Designing a nanobody against bacterial ribosomal protein uL24

The target is uL24, a protein of the bacterial large ribosomal subunit, and its site poses a mixed chemical problem. Its strands carry leucine, isoleucine and phenylalanine alongside arginine, lysine and glutamate. A binder has to cover nonpolar surface without cutting charged groups off from water or a partner.

Target sequence: MKIKTGDKVRVITGKEKGKEGAVLQVFPQLERVVVEGINLSTRHLRARSKDAPGQKIRFPAPIHISNVSLISAKSGKSGRVGYKIIEKDGVRTKIRVLRSKGTSEDIE

Starting nanobody (VHH) sequence: QLQLQESGPGLVKPSETLSLTCTVSGGSVSNSDYYWGWIRQPPGKGLEWIGHILGVRSTIYNPSLENRVTISVDTSKNQFSLKLSSVTAADTAVYYCARATLQSLMSGDLDSYYRGQGTLVTVSS

All structures and binding effects here are computed with a model, not measured. Numbering runs sequentially along each chain, following no antibody scheme, and residues belong to the binder unless marked as the target's. CDR1, CDR2 and CDR3 are the nanobody's variable loops. Each trial modifies the reference, the best design so far, and is compared with it.

Trial 1. Problem: True or false: leucine in place of Ser32 (CDR1), with arginine in place of Tyr113 (CDR3), costs some predicted binding. Solution: True, predicted binding is lost, and the starting design remains the reference. Ser32 has no consistent partner, and Tyr113 only grazes target Leu45. The variant cannot be placed reliably on the target, and neither substitution can be singled out.

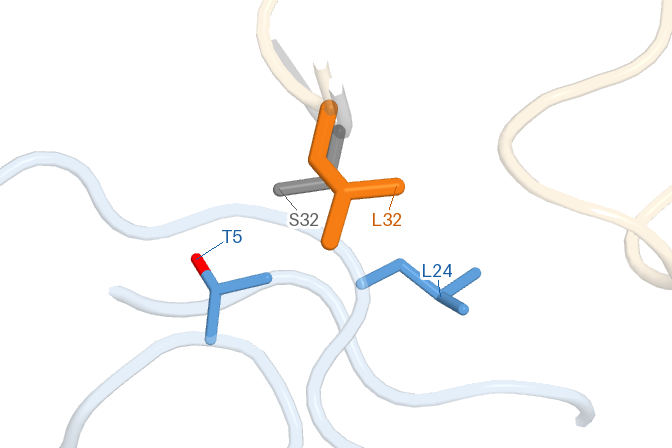
Leucine (orange) in place of Ser32 (gray), with target Thr5 and Leu24 in blue. In every panel, a dashed line is a polar contact in that particular model; the text goes by what most predictions agree on, which may be fewer bonds.

Trial 2. Problem: Is predicted binding enhanced by isoleucine in place of Ser32? Solution: No, it is essentially unaltered, so serine stays. Ile32 rests against target Thr5 and makes a backbone hydrogen bond to target Gln25, where serine has no lasting contact. Added contacts need not improve a design.

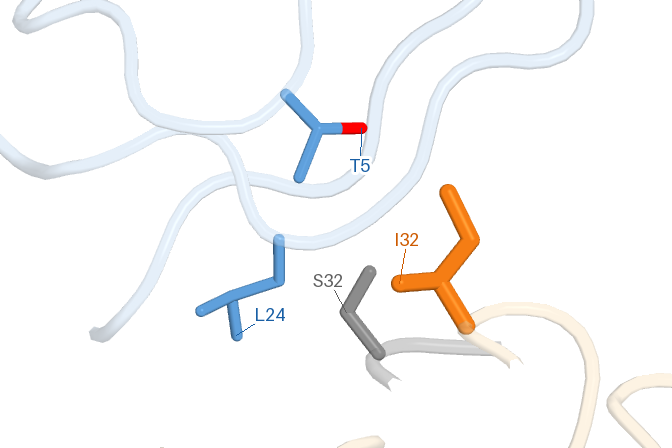
Isoleucine in place of Ser32, near target Thr5 and Leu24.

Trial 3. Problem: Is modelled binding impaired by aspartate in place of Ile60 (CDR2)? Solution: Not at all; it is predicted to be enhanced, and Asp60 enters the reference. Isoleucine packs against target Phe59, whereas aspartate only brushes target Arg58 and Phe59. A negative charge may suit the neighboring arginine, but no salt bridge appears, and the contacts alone do not explain the gain.

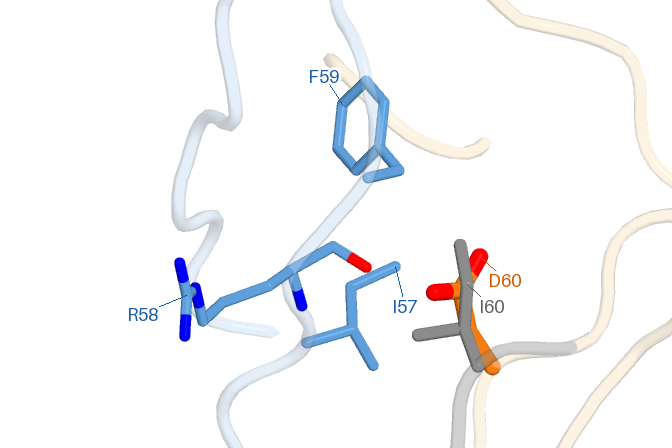
Aspartate in place of Ile60, beside target Ile57, Arg58 and Phe59.

Trial 4. Problem: Suppose arginine stands in place of Leu102 (CDR3). Is that an upgrade for predicted binding? Solution: No, a downgrade, and leucine stays. Leu102 nestles against target Phe27, Phe59 and Pro62, while the variant has no dependable binding geometry. This nonpolar patch probably offers a charged side chain little compensation for leaving water.

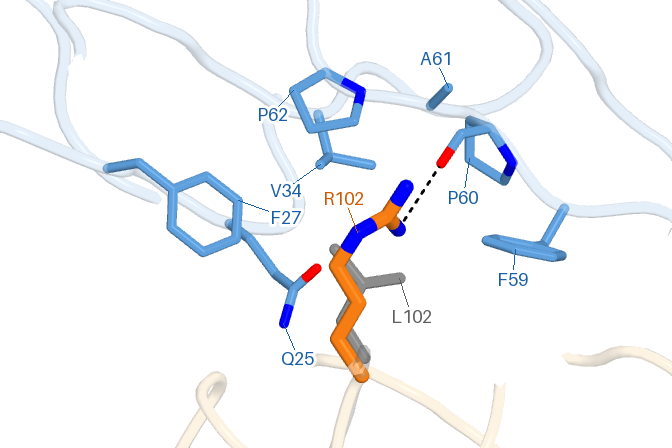
Arginine in place of Leu102, among target Phe27, Val34, Phe59 and Pro62.

Trial 5. Problem: With tyrosine in place of Met106 (CDR3), would predicted binding suffer? Solution: Yes, it would, so the reference stands. Both side chains lie against target Phe59, which leaves the loss unexplained. Pairing aromatic rings brings no automatic benefit.

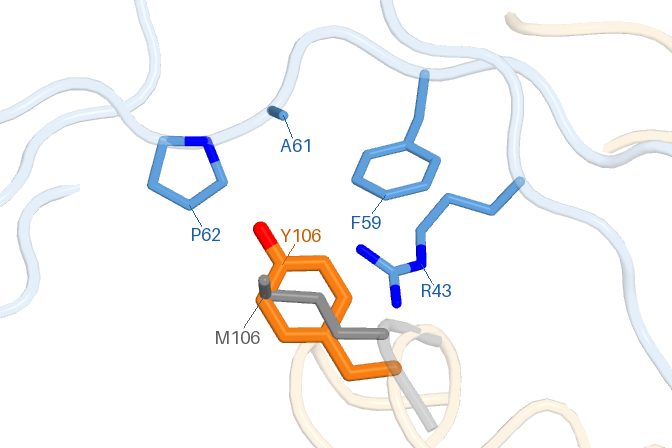
Tyrosine in place of Met106, near target Arg43, Phe59 and Pro62.

Trial 6. Problem: True or false: phenylalanine in place of both Tyr35 (CDR1) and Leu105 (CDR3) costs some computed binding. Solution: True, computed binding falls, and neither is kept. Without its hydroxyl, residue 35 trades a hydrogen bond and packing with target Gln25 for contact with target Phe59. Phe105 keeps leucine's partners, target Ile57 and Phe59, and adds target Arg43 and Leu45. Among other shifts, Leu47 loses its backbone hydrogen bond to target Gln55. The extra packing may not repay the lost hydrogen bonds.

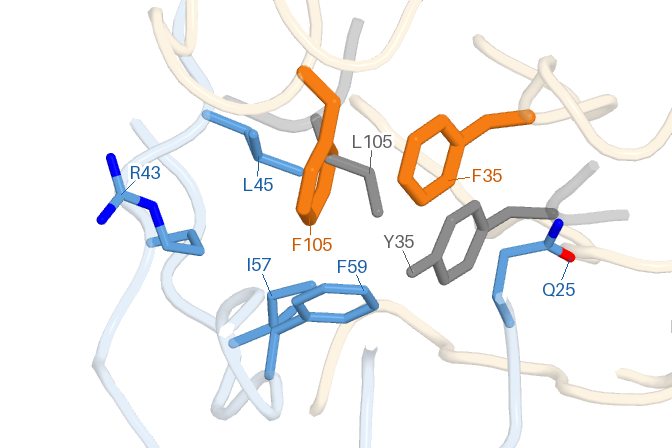
Phenylalanines in place of Tyr35 and Leu105, with target Gln25, Arg43, Leu45, Ile57 and Phe59.

Trial 7. Problem: Is modelled binding enhanced by leucine in place of Tyr35 together with valine in place of Leu102? Solution: No, it is predicted to be greatly diminished, and both are dropped. No trustworthy complex emerges. Leucine cannot supply tyrosine's hydrogen bond to target Gln25, and valine has less reach toward target Phe27, Phe59 and Pro62, so either could contribute.

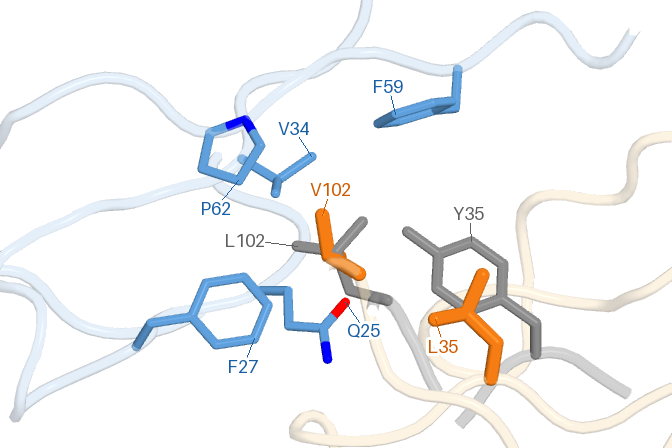
Leucine in place of Tyr35 and valine in place of Leu102, with target Gln25, Phe27, Phe59 and Pro62.

Trial 8. Problem: Is predicted binding impaired by glycine in place of Asp33 (CDR1) plus leucine in place of Gly108 (CDR3)? Solution: Yes, impaired, and the reference is unchanged. Gly33 turns a faint contact with target Gln25 into a backbone hydrogen bond. Leu108 leans on target Arg43 but gives up glycine's backbone pairing with target Arg46. The binder shifts, and Tyr35 and Leu110 also lose hydrogen bonds, which may outweigh the contacts gained.

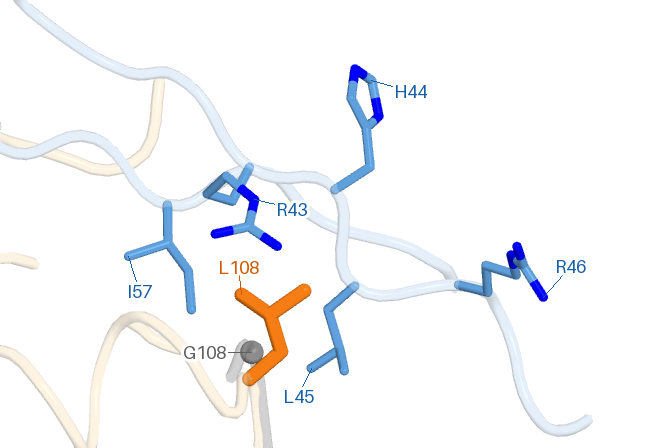
Leucine in place of Gly108, near target Arg43, Leu45 and Arg46.

Trial 9. Problem: Suppose serine stands in place of Leu54 (CDR2). Is that an upgrade for computed binding? Solution: No, a large downgrade, so leucine stays. Leu54 covers target Leu24 and Gln25, and the variant finds no convincing position on the target. Small, polar serine probably cannot replace that nonpolar cover.

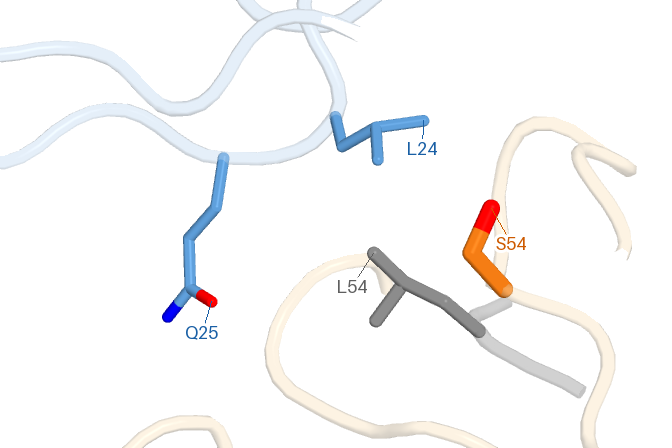
Serine in place of Leu54, beside target Leu24 and Gln25.

Trial 10. Problem: With arginine in place of both Met106 and Ser107 (CDR3), would predicted binding suffer? Solution: No, it would improve greatly, and both arginines join Asp60 in the reference. Arg106 still lies against target Phe59, while the light contact of residue 107 moves from target Arg46 to target Arg43. Elsewhere, Ser32 and Gly46 gain hydrogen bonds to the target backbone at Leu24 and Asp51, respectively, and Tyr35 reaches target Pro60. Trp49 and Leu110 leave target Leu45, and Gly108 loses its backbone bond to target Arg46. The benefit may come from this wider resettling, and neither arginine can take the credit alone.

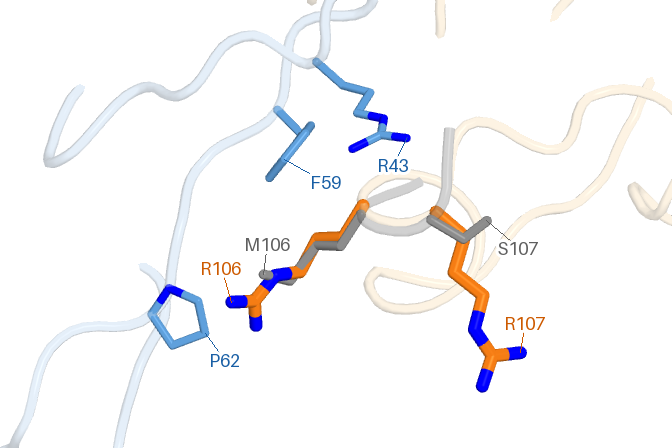
Arginines in place of Met106 and Ser107, with target Arg43, Phe59 and Pro62.

Trial 11. Problem: True or false: methionine in place of Ser58 (CDR2), with glycine in place of Leu105, costs some predicted binding. Solution: True, much of it is lost, and neither is kept. The variant's placement is uncertain. Glycine removes the side chain that meets target Phe59, and methionine adds bulk where serine skims target Leu24 and Glu36. Either could be responsible.

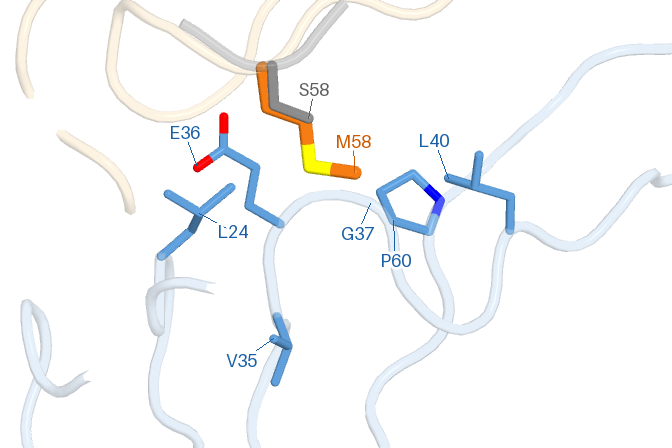
Methionine in place of Ser58, near target Leu24, Glu36, Leu40 and Pro60.

Trial 12. Problem: Is computed binding enhanced by valine in place of Leu102 on its own? Solution: No, it is predicted to be sharply diminished, and leucine remains. Valine touches the same target residues, Phe27, Phe59 and Pro62. However, Tyr35 loses its packing against target Gln25 and Pro60, and Arg57 its packing against target Leu24. The shorter, beta-branched side chain may keep its partners at the expense of the fit elsewhere.

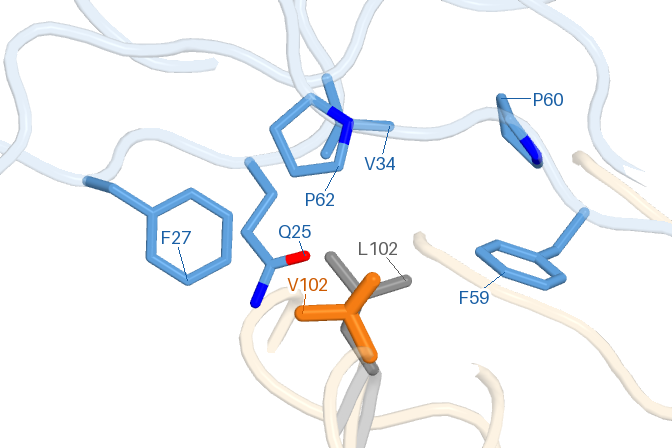
Valine in place of Leu102, among target Phe27, Val34, Phe59 and Pro62.

Trial 13. Problem: Is predicted binding impaired by serine in place of Asp60 plus methionine in place of Gly108? Solution: Yes, severely, so both are discarded. In the reference, Asp60 sits against target Arg58, and Gly108 lightly meets target Arg43, Leu45 and Ile57. Methionine might crowd that strand, or serine might loosen the arginine contact, but there is no reliable structure of the variant to show which.

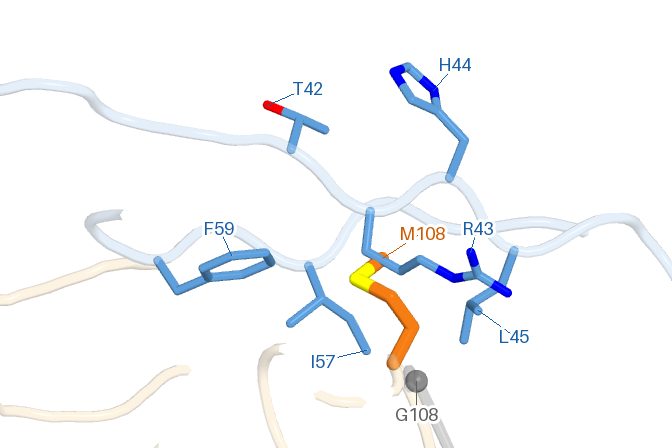
Methionine in place of Gly108, overlaid on the reference's pose, with target Arg43, Leu45 and Ile57.

Trial 14. Problem: Suppose glutamine stands in place of Ser104 (CDR3). Is that an upgrade for modelled binding? Solution: No, more of a wash, and serine stays. Neither residue engages the target consistently, which probably explains why this exchange of polar side chains matters little.

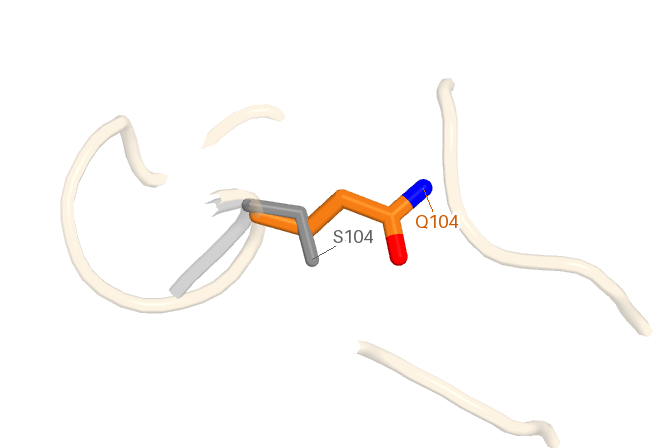
Glutamine in place of Ser104, with no target residue close enough to draw.

Trial 15. Problem: With tryptophan in place of Tyr113, would predicted binding suffer? Solution: Yes, it would, and tyrosine is retained. Both rings only graze target Ile57, so local contacts do not account for the decline. Tyr35 loses contact with target Pro60, which suggests an indirect effect.

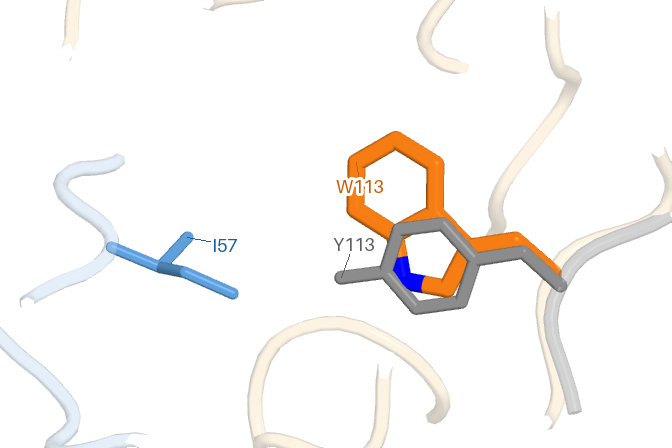
Tryptophan in place of Tyr113, near target Ile57.

Trial 16. Problem: True or false: glutamate in place of Asp60, with methionine in place of Arg106, costs some computed binding. Solution: True, computed binding drops, and the reference holds. Glu60 keeps target Arg58 and adds target Leu40, while Met106 keeps target Phe59 and adds a backbone hydrogen bond to target Arg43. Tyr35, though, no longer packs against target Gln25 or Pro60. The result fits a useful role for Arg106 without isolating it.

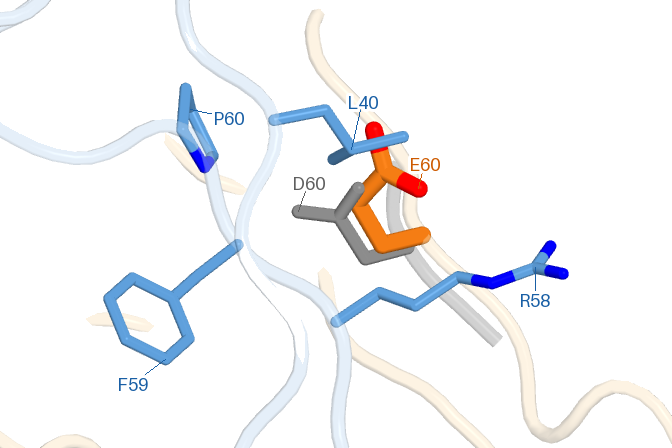
Glutamate in place of Asp60, with target Leu40, Arg58, Phe59 and Pro60.

Trial 17. Problem: Is predicted binding enhanced by isoleucine in place of Tyr34 (CDR1) together with serine in place of Arg57 (CDR2)? Solution: No, it is greatly diminished, and neither is kept. Tyr34 merely brushes target Gln25, but Arg57 lies on target Leu24 and forms a salt bridge with target Glu36. Neither replacement holds a contact, and Tyr35 lets go of target Gln25. Losing arginine is the likelier cause, although it is not tested alone.

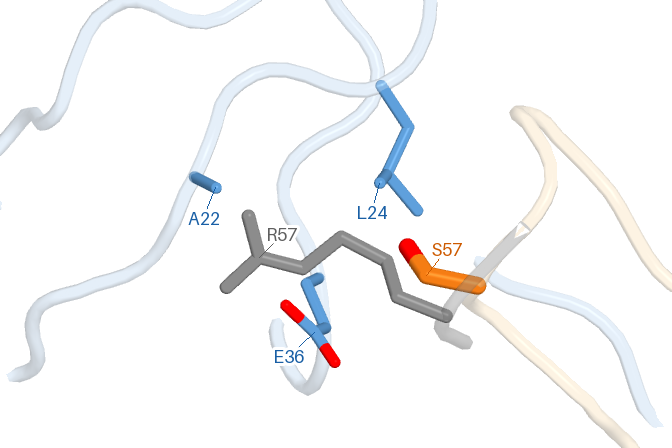
Serine in place of Arg57, near target Ala22, Leu24 and Glu36.

Trial 18. Problem: Is modelled binding impaired by tyrosine in place of Ser58? Solution: Yes, the predicted loss is large, and serine stays. Tyrosine presses against target Leu24, Glu36 and Pro60, where serine only skims the first two. Meanwhile, the Ser32, Tyr35 and Gly46 contacts gained in trial 10 disappear. The ring may wedge the binder out of a better arrangement.

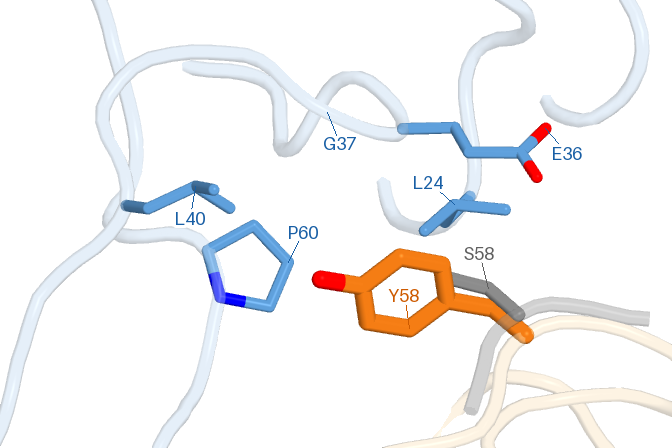
Tyrosine in place of Ser58, with target Leu24, Glu36, Leu40 and Pro60.

Trial 19. Problem: With tyrosine in place of Asp60 and glutamate in place of Asp111 (CDR3), would predicted binding suffer? Solution: No, it would hold steady, and the reference is kept. Tyr60 retains target Arg58 and spreads onto target Leu40, Phe59 and Pro60. Glu111 loses aspartate's faint contact with target Arg48, and Arg57 comes off target Leu24. Gains and losses may cancel, and a negative charge at position 60 appears not to be essential.

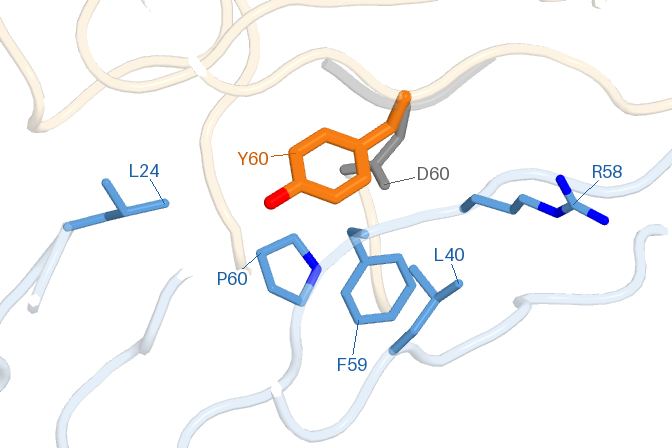
Tyrosine in place of Asp60, with target Leu40, Arg58, Phe59 and Pro60.

The best design overall comes from trial 10, with aspartate in place of Ile60 and arginine in place of both Met106 and Ser107. Its predicted binding is far better than that of the starting design, though confidence in the modelled interface is only moderate.

Final sequence: QLQLQESGPGLVKPSETLSLTCTVSGGSVSNSDYYWGWIRQPPGKGLEWIGHILGVRSTDYNPSLENRVTISVDTSKNQFSLKLSSVTAADTAVYYCARATLQSLRRGDLDSYYRGQGTLVTVSS

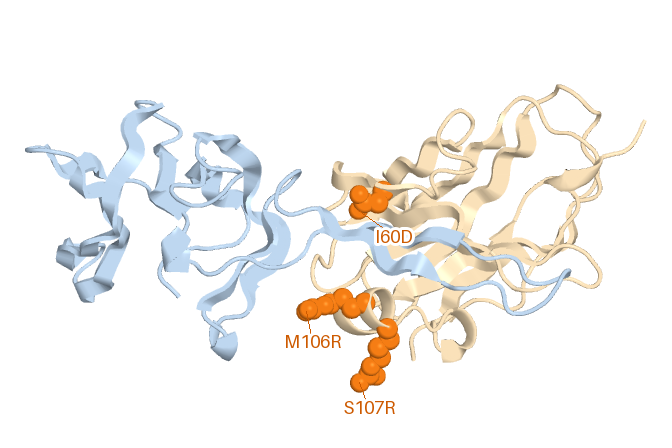
The whole final complex, with the target pale blue, the binder pale orange and the side chains that differ from the start as orange spheres.

For this target, the predictions favor nonpolar anchors bordered by polar contacts. Leucine is preferred at binder position 102, against target Phe27, Phe59 and Pro62, and at position 54, against target Leu24 and Gln25. Paired substitutions give less direct support to Leu105 on target Phe59, Tyr35 with its hydrogen bond to target Gln25, and Arg57 with its salt bridge to target Glu36. The framework also takes part, although no trial alters it: Trp49 lies along the target strand from Gln55 to Arg58, and binder Glu66 forms a salt bridge with target Arg58.

The predictions also favor arginines at binder positions 106 and 107, taken as a pair, and aspartate over isoleucine at 60, where tyrosine is tolerated in combination with Glu111. They point toward keeping Ser58 small and retaining Tyr113 and, less certainly, Gly108. They discourage shortening Leu102 or giving it a charge, making position 54 small and polar, and adding bulk merely to touch more of the target, since a local gain often comes with lost contacts elsewhere.